The target is a nitroreductase from the Terrabacteria group.

Target sequence: MQEEVQHLAGEDFCYLTTTGRRSGKAHTIEIWFALNDTTLYLLSGGRDRADWVKNIHQQPAVQVRLGPTTYMGRARILARGTEDELARQIVFAKYAARSTDDLTEWSRASLAVAIDLLNEVK

Starting antibody Fv, numbered sequentially along each chain: VH: QVQLQQSGPRLVRPSQTLSLTCAISGDSVSRKRVPWSWIRQSPSRGLEWLGRTVNDYRWFNDYAVSVKSRITVNPDTSRNQFTLQLNSVTPEDTALYYCAREVTIGVAKFLAYWGQGTLVTVSS VL: QSALTQPASVSGSPGQSITISCTGTSSNVGNDFGVSWYQQHPDKAPKVLLYDVFVRPSGVSSRFSGSKSGNTASLTISGLQAEDQADYHCSSYTYDNTWVFGGGTKLTVL

A model of the two together, with the target as the first chain:
């Protein structure tokens, strides 16, 4: 798993599927990510007001598609600390190199979310 | 630093094809997963998104339902431009036309870079 | 017949705060792509003020703020200044890879 996931670290987007907190239906978004080992890090500019963050708060079991492969995952909303700082740093580093836009304030002010990748879904 | 410069005729007769060009500096039209859009503005309709082209392994287009049967948006990688063609125009297509570059940050999408606008009149 | 509903006009005096609403559906304003707001002065292209509901691009004054509840987004301008007199547009990206706009709001500063 770790070797396959590392080959996908360069993808521009992951596709995060959450469970709608009101509807109970699957809800998929295209979002930036950075990978450290088998953990995905995402940033929410909308912070805890974003619907996808509210969904994972209520149901942290998620699915994530990276390239051709879908994984089961478990989401964690990060508190201030070392992992929170890492998430901000690696997401910023990945997309600052690819973007003409200033990401400094966005990366500083966003809420960080970690997704622990579990087993592959086939 | 990204700049969009528009060109094209300002008067088009009914039933003809409206053609506009958007030249890009400070970026590449072929930049992967960056869409390039056309929007128009009129007093009666306000801002109206028309369509886009985007490079993702191959070129894809997305078009507004209202114009889907008449519109084509094409990249020109050799000139670092993209174009709008709108067929079979009527006076209701009279508008101020803009090109724009889409931006994605995280999950969020917005239209950050706009051309200067081209007022196109459709009239006999 | 814009896809998103905005008031046609609002007005305020210098120093006051005003709020412009933008109402859509769960398939646009209510979705996860966030709402963006654009300021447009006469004879100029729109300029992005906010994206992702409330995030300001570099160079945009903190007097501009945003919020969303359900299918309604709001732009608030505090400490109104004469240069805030402009048209304001909201926009939303959809899961069909299209954009929709509000009808625009003309802000007059009295």
């Amino acid at each position: 798993m770790q070797e396959e996931v590392q080959h996908l670290a360069g993808e521009d987007f992951c596709y995060l599927t959450t469970t709608g907190r009101r509807s109970g239906k699957a809800h998929t978004i295209e979002i930036w990510f950075a990978l450290n080992d088998t953990t995905l890090y995402l940033l929410s500019g909308g912070r805890d007001r974003a619907d996808w963050v509210k969904n994972i708060h209520q149901q942290p079991a998620v699915q994530v598609r990276l390239g051709p492969t879908t994984y089961m995952g478990r989401a964690r909303i990060l508190a201030r600390g070392t992992e929170d700082e890492l998430a901000r740093q690696i997401v910023f580093a990945k997309y600052a190199a690819r973007s003409t836009d200033d990401l400094t304030e966005w990366s500083r002010a966003s809420l960080a979310v970690a997704i622990d990748l579990l087993n592959e879904v086939k | 630093q990204v700049q969009l410069q528009q060109s094209g005729p300002r008067l088009v007769r009914p039933s003809q094809t409206l053609s506009l060009t958007c030249a890009i500096s400070g970026d590449s039209v072929s930049r992967k997963r960056v869409p390039w859009s056309w929007i128009r503005q009129s007093p009666s309709r306000g801002l109206e998104w028309l369509g886009r082209t985007v490079n993702d392994y191959r070129w894809f287009n997305d078009y507004a339902v209202s114009v889907k049967s008449r519109i084509t948006v094409n990249p020109d990688t050799s000139r670092n431009q993209f174009t709008l063609q709108l067929n079979s125009v009527t006076p209701e297509d009279t508008a101020l036309y803009y090109c724009a570059r889409e931006v994605t940050i995280g999950v969020a999408k917005f239209l950050a870079y706009w051309g200067q606008g081209t007022l196109v009149t459709v009239s006999s | 017949q814009s896809a998103l509903t905005q008031p046609a006009s609002v007005s305020g005096s210098p120093g006051q705060s005003i709020t412009i609403s933008c109402t859509g559906t769960s398939s646009n304003v209510g979705n996860d792509f966030g709402v963006s707001w654009y300021q447009q002065h006469p004879d100029k292209a729109p300029k992005v003020l906010l994206y992702d509901v409330f995030v300001r691009p570099s160079g945009v004054s903190s007097r501009f703020s945003g919020s969303k509840s359900g299918n309604t987004a709001s732009l608030t301008i505090s400490g109104l200044q004469a240069e805030d007199q402009a048209d304001y547009h909201c926009s939303s990206y959809t899961y069909d890879n299209t954009w929709v706009f509000g009808g625009g709001t003309k802000l007059t500063v009295l």

Every structure and outcome here is a computed prediction, with no measured affinity behind it.

## Mutant 1

What happens when VH p.Arg101Leu and p.Thr104Phe in CDR-H3 are combined with VL p.Val55Ser in CDR-L2?

Result: Predicted affinity is far lower, so the starting design remains the baseline. VH Phe104 touches target Glu30 and Trp32 as well as threonine's partner, Phe13. However, VH Leu101 gives up arginine's faint contact with target Thr100 and Asp101, and VH Arg31 loses its hydrogen bond to the target's Arg98 backbone. VL residue 55 grazes target Gly45 either way. No single change can be blamed.

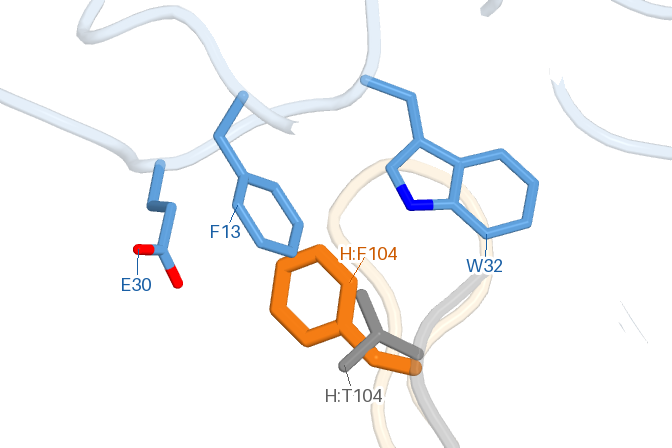
VH p.Thr104Phe is shown with the old side chain gray, the new one orange, and target Phe13, Glu30 and Trp32 blue. Only one of the repeated predictions is pictured each time, with dashes for its possible hydrogen bonds; only those that persist from model to model count as bonds in the text.

## Mutant 2

What does adding a side chain in CDR-H3, through VH p.Gly106Leu, do?

Result: The mutant is a far poorer predicted binder than the baseline. Glycine's backbone hydrogen-bonds to the backbone of target Trp32, whereas with leucine the complex cannot be modelled reliably. Such a close approach probably depends on glycine's small size or flexibility.

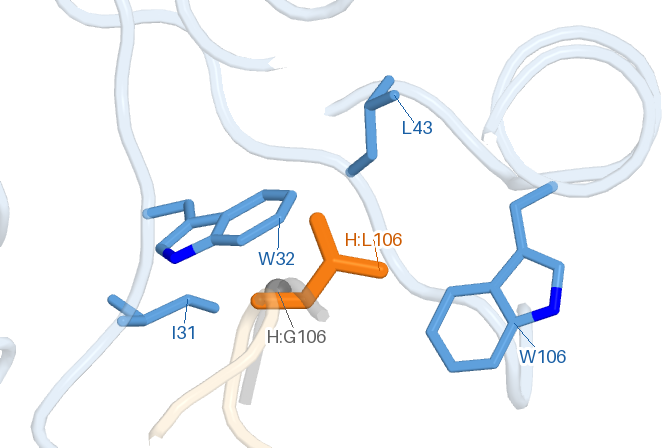
VH p.Gly106Leu appears with target Ile31, Trp32, Leu43 and Trp106.

## Mutant 3

How do VH p.Lys109Val in CDR-H3, VL p.Asp32Asn in CDR-L1 and VL p.Tyr95Arg in CDR-L3 fare together?

Result: They come out far behind in the prediction. In the baseline, VH Lys109 forms a salt bridge with target Glu30, while VL Asp32 and Tyr95 hydrogen-bond to target His27. Valine cannot keep that bridge, which may contribute, but the mutant has no dependable binding geometry to inspect.

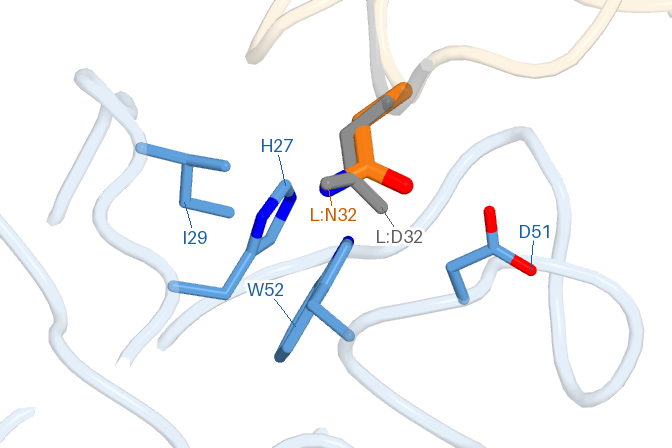
VL p.Asp32Asn is drawn with target His27, Ile29, Asp51 and Trp52.

## Mutant 4

Does making a CDR-L2 residue polar, with VL p.Val55Asn, matter?

Result: Predicted affinity is about the same, and the baseline stays. Valine only brushes target Gly45, and asparagine brushes Gly45 and Gly46. Such light contact with this loop seems to leave little preference between them.

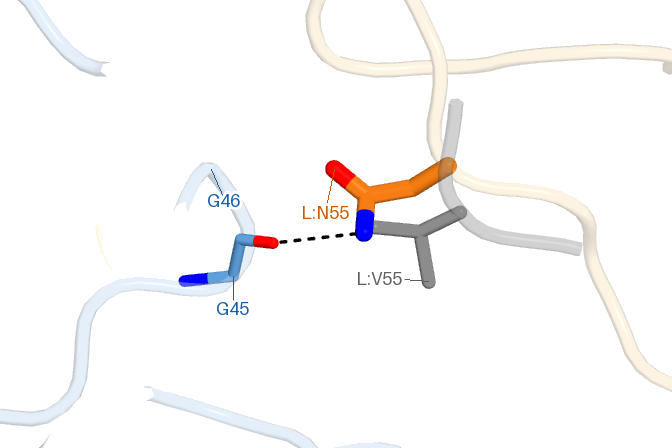
VL p.Val55Asn sits beside target Gly45 and Gly46.

## Mutant 5

What if VL p.Phe54Ala removes the neighboring aromatic ring?

Result: The mutant is roughly level by the score and is not kept. Phenylalanine rests against target Gly46 and Arg49, while alanine makes no lasting contact. Apparently a visible contact can contribute little.

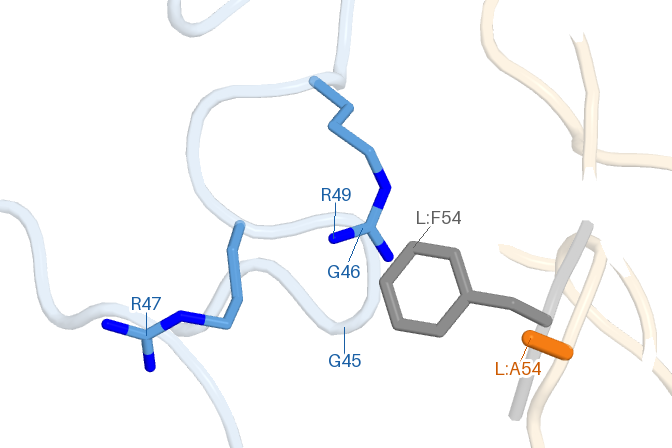
VL p.Phe54Ala is shown with target Gly45, Gly46, Arg47 and Arg49.

## Mutant 6

Where do VH p.Arg33Gly in CDR-H1, VH p.Val103Leu in CDR-H3 and VL p.Asp32Gly leave the design?

Result: There is a large predicted loss, with no credible placement on the target. In the baseline, VH Arg33 lies against target Phe13 and forms a salt bridge with Asp12, VH Val103 meets target Asp101, and VL Asp32 touches target His27, Ile29 and Trp52. The glycines remove interacting side chains and may loosen their loops, though the causes cannot be separated.

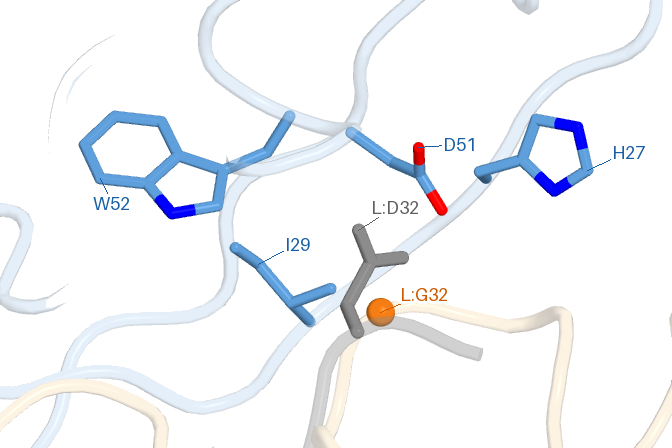
VL p.Asp32Gly appears with target His27, Ile29, Asp51 and Trp52.

## Mutant 7

What follows from VH p.Gly106Ile and p.Val107Tyr in CDR-H3, together with VL p.Phe54His?

Result: This mutant is far inferior by the score. Its position on the target is uncertain, so new contacts cannot be read. The baseline's VH Val107 nestles against target strand residues Ile29 and Ile31, beside the backbone bond of VH Gly106. Enlarging both plausibly crowds this spot, consistent with mutant 2.

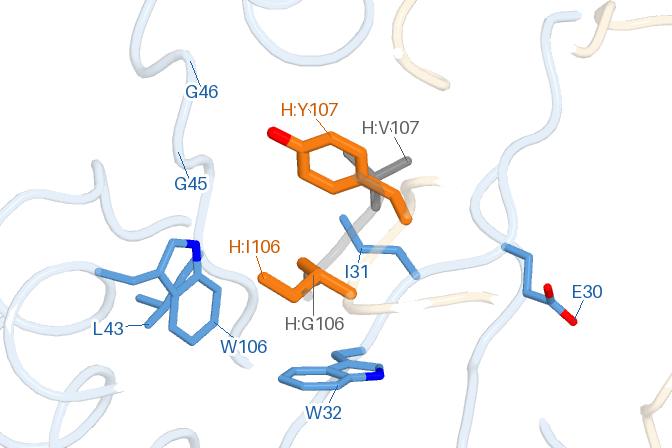
VH p.Gly106Ile and p.Val107Tyr are drawn with target residues including Glu30, Ile31, Trp32 and Trp106.

## Mutant 8

How does CDR-H3 respond to VH p.Thr104Ala, p.Ile105Glu and p.Val107Ile?

Result: Predicted affinity falls far below the baseline's. VH Ala104 and Ile107 keep their predecessors' partners. VH Ile105 lies among target Trp32, Leu103 and Trp106; glutamate retains only Trp32, adds a hydrogen bond to Ser99 and approaches the negative Asp101. The antibody shifts, breaking the bonds from VH Arg31, Arg33 and Tyr113 to target Arg98, Asp12 and Asp101, respectively. Charge in a hydrophobic patch is a likely cause, though it is not tested alone.

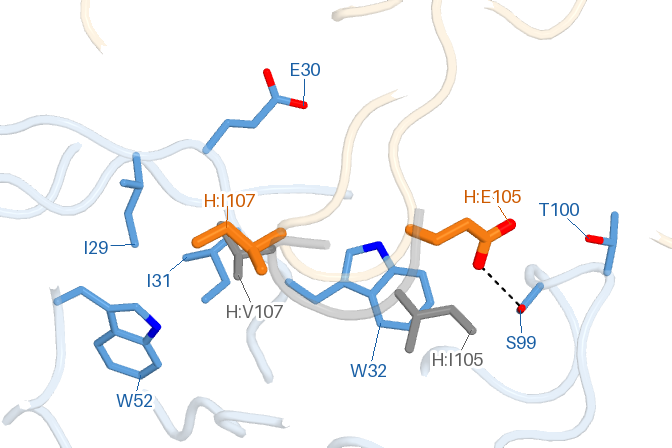
VH p.Val107Ile and p.Ile105Glu appear with target residues including Ile29, Ile31, Trp32 and Ser99.

## Mutant 9

And what about VH p.Ile105Met on its own?

Result: The mutant is a better predicted binder and becomes the baseline. Methionine keeps contact with target helix residues Leu103 and Trp106 but leaves Trp32, which VH Thr104 now touches. A flexible, unbranched hydrophobic side chain may fit this patch more comfortably than isoleucine.

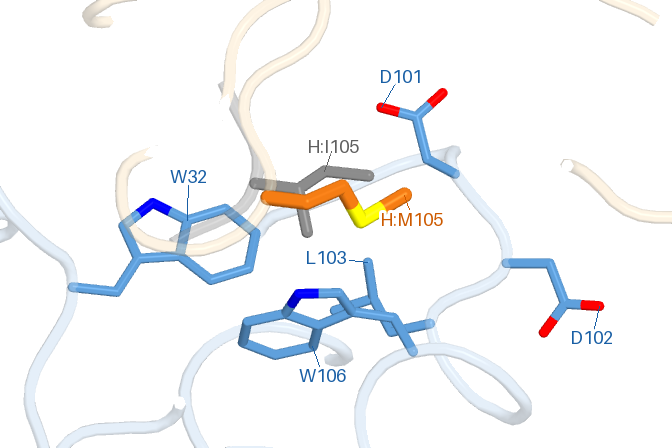
VH p.Ile105Met is shown with target Trp32, Asp101, Asp102, Leu103 and Trp106.

## Mutant 10

What does exchanging a hydroxyl for a methyl, in VH p.Thr104Val, bring?

Result: The prediction is essentially unchanged, and threonine stays. Valine keeps the contact with target Trp32 and also touches Phe13, while VL Asp52 loses its hydrogen bond to the target's Gly46 backbone. These effects may offset each other, or similar shapes may simply serve equally well.

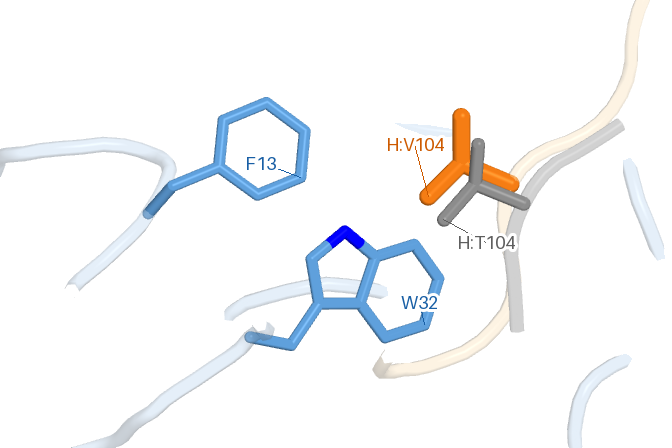
VH p.Thr104Val sits beside target Phe13 and Trp32.

## Mutant 11

How does a negative charge in CDR-L2, from VL p.Val53Asp, affect the design?

Result: It brings a predicted gain and joins VH Met105 in the baseline. Neither valine nor aspartate touches the target consistently, so the contacts do not explain the improvement.

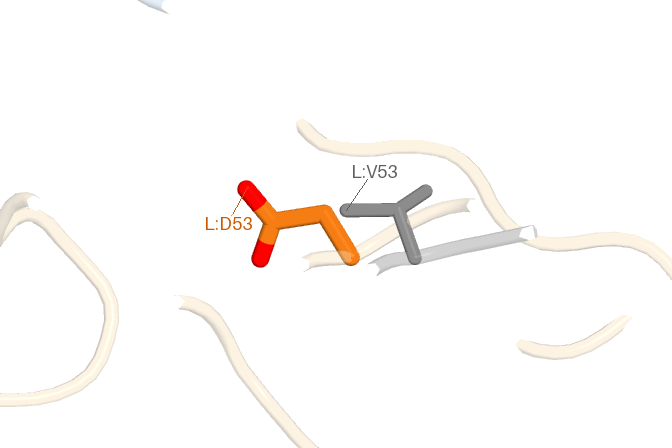
VL p.Val53Asp is shown with no target residue near enough to draw.

## Mutant 12

What happens when VH p.Tyr113Trp puts a larger ring at the end of CDR-H3?

Result: The mutant comes out behind the baseline in the prediction. Tyrosine hydrogen-bonds to target Asp101, whereas tryptophan finds no stable partner. The antibody moves, VH Arg101 loses the salt bridge it now makes with target Asp101, and VH Arg33 trades target Asp12 for Glu11, Phe13 and Tyr15. Tyrosine's hydroxyl probably helps hold the binding orientation.

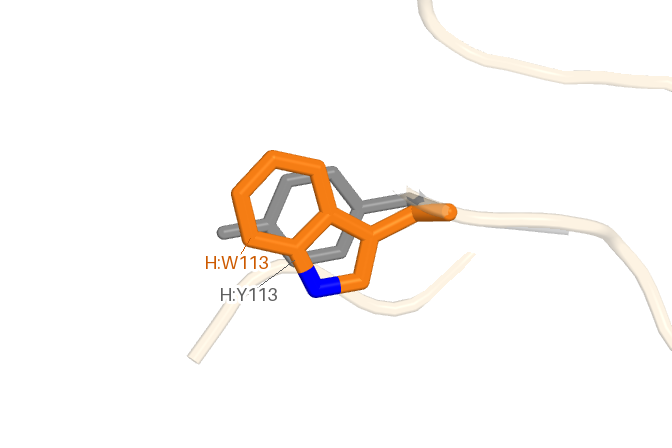
VH p.Tyr113Trp is shown with the old binder overlaid on the new pose and no target residue close enough to draw.

## Mutant 13

What comes of adding positive charge through VL p.Asp32Lys, p.Tyr51Arg and p.Phe54Arg?

Result: Predicted affinity is far lower, and no trustworthy complex emerges. In the baseline, VL Asp32 hydrogen-bonds to target His27, VL framework residue Tyr51 leans on target Trp106, and VL Phe54 meets target Gly46 and Arg49. Lysine might seem suited to the nearby target Asp51, but lost aromatic packing or repulsion from Arg49 could outweigh any benefit.

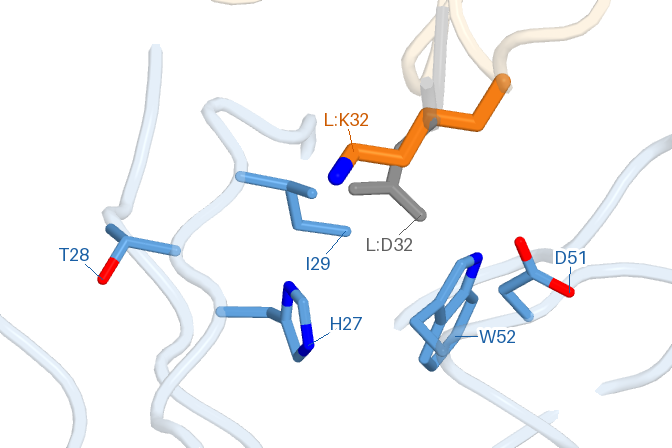
VL p.Asp32Lys appears with target His27, Thr28, Ile29, Asp51 and Trp52.

## Mutant 14

Does the kind of positive side chain matter in VH p.Arg101Lys?

Result: Lysine is inferior by the score, so arginine stays. The salt bridge to target Asp101 disappears, with nothing persistent in its place. As the antibody shifts, VH Val103 also leaves target Asp101, and VH Arg33 again moves from target Asp12 to Glu11, Phe13 and Tyr15. Arginine's reach and broad hydrogen-bonding group seem to matter beyond its charge.

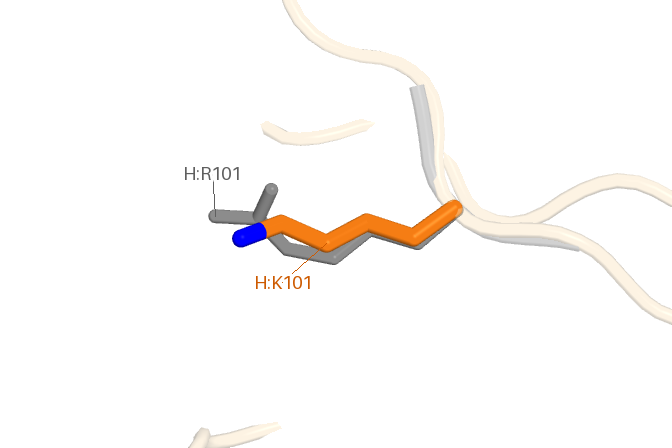
VH p.Arg101Lys is shown with the old binder superimposed on the new pose and no target residue within drawing range.

## Mutant 15

How do VH p.Gly26Glu in CDR-H1, VL p.Asp32Ser in CDR-L1 and VL p.Asn97Lys in CDR-L3 fare together?

Result: Predicted affinity is higher, and all three enter the baseline. VL Ser32 keeps aspartate's contact with target Ile29 and loses His27, but no longer holds a negative charge near target Asp51. VH Glu26 loses glycine's glancing contact with target Thr100, and VL residue 97 has no regular partner before or after. Relief of repulsion is plausible, but no change is isolated.

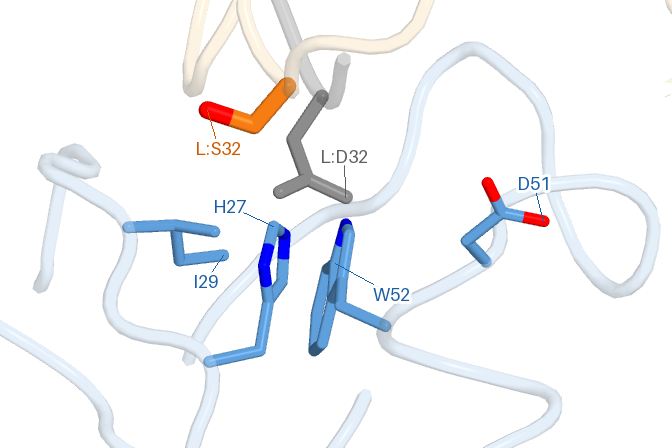
VL p.Asp32Ser is drawn with target His27, Ile29, Asp51 and Trp52.

## Mutant 16

What is the effect of VH p.Asp27Gln in CDR-H1, with VH p.Val103Asn and p.Gly106Arg?

Result: The predicted loss against the baseline is large. VH residue 27 loses its hydrogen bond to target Thr100, and VH residue 103 its contact with target Asp101. VH Arg106 preserves the backbone bond to target Trp32 and lies against Trp32 and Trp106. Yet the antibody shifts, costing VH Arg101 its hydrogen bond to target Thr100, and VH Arg33 and Thr104 their packing against target Asp12 and Trp32. The bulky arginine may displace the loop, although the other changes could share responsibility.

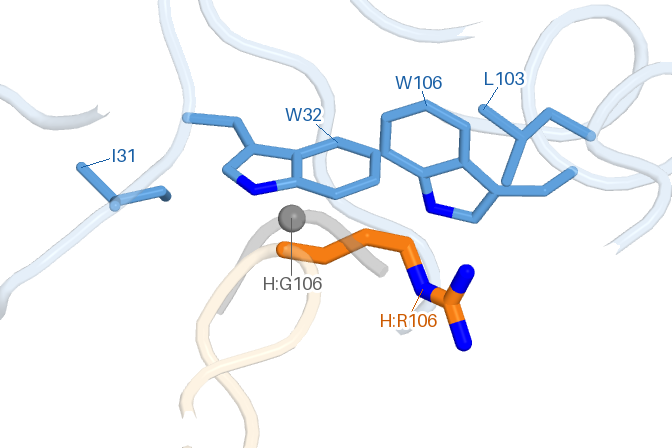
VH p.Gly106Arg appears with target Ile31, Trp32, Leu103 and Trp106.

## Mutant 17

Where do VH p.Arg31Asp in CDR-H1, VH p.Val107Lys and VL p.Tyr51Lys take the design?

Result: The mutant is a poorer predicted binder, and the baseline stands. VH Asp31 only skims target Thr100, where arginine rests against it. VH Lys107 keeps target Ile31 but exchanges Ile29 for Trp52, and VL Lys51 loses tyrosine's already faint contact with target Trp106. Charge beside hydrophobic strand residues may be unfavorable, though its share is unknown.

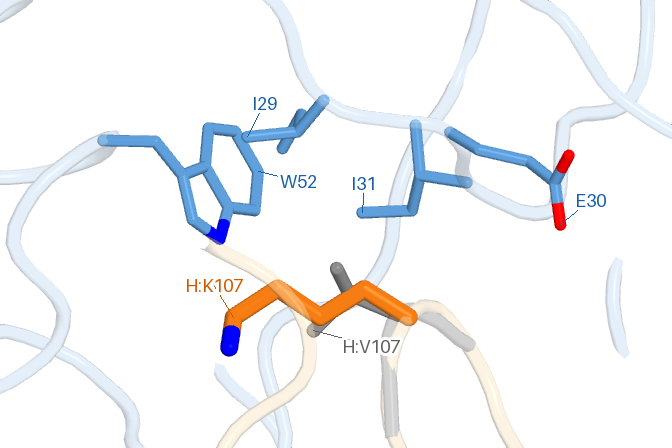
VH p.Val107Lys is shown with target Ile29, Glu30, Ile31 and Trp52.

## The resulting design

Mutant 15 is the best overall and is far superior to the start by the score. It carries VH p.Gly26Glu and p.Ile105Met, with VL p.Asp32Ser, p.Val53Asp and p.Asn97Lys, and its interface is modelled with confidence.

Final sequence: VH: QVQLQQSGPRLVRPSQTLSLTCAISEDSVSRKRVPWSWIRQSPSRGLEWLGRTVNDYRWFNDYAVSVKSRITVNPDTSRNQFTLQLNSVTPEDTALYYCAREVTMGVAKFLAYWGQGTLVTVSS VL: QSALTQPASVSGSPGQSITISCTGTSSNVGNSFGVSWYQQHPDKAPKVLLYDDFVRPSGVSSRFSGSKSGNTASLTISGLQAEDQADYHCSSYTYDKTWVFGGGTKLTVL

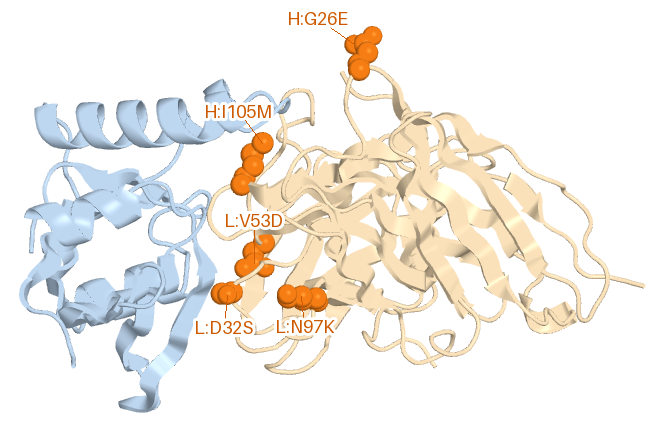
The whole final complex shows the target in pale blue, the binder in pale orange, and side chains that differ from the start as orange spheres.

## What does this target want?

The predictions favor an interface centered on CDR-H3. VH Gly106 pairs with the backbone of target Trp32, and VH residue 105 is hydrophobic, preferably methionine, against target Leu103 and Trp106. Beside them, threonine or valine serves at VH position 104, and VH Val107 covers target Ile29 and Ile31.

Around this core, the predictions favor VH Arg101 and Tyr113 facing target Asp101, where even conservative replacements fall behind. The best design also retains salt bridges from VH Arg33 and Lys109 to target Asp12 and Glu30, although neither is tested alone. In VL, aspartate is preferred to valine at position 53, serine at 32 belongs to a favorable combination, and positions 54 and 55 tolerate the single changes tried.

The predictions argue against bulk at VH position 106 and, on the weaker evidence of combined changes, against charge at VH positions 105 and 107 or several added positive charges across VL positions 32, 51 and 54.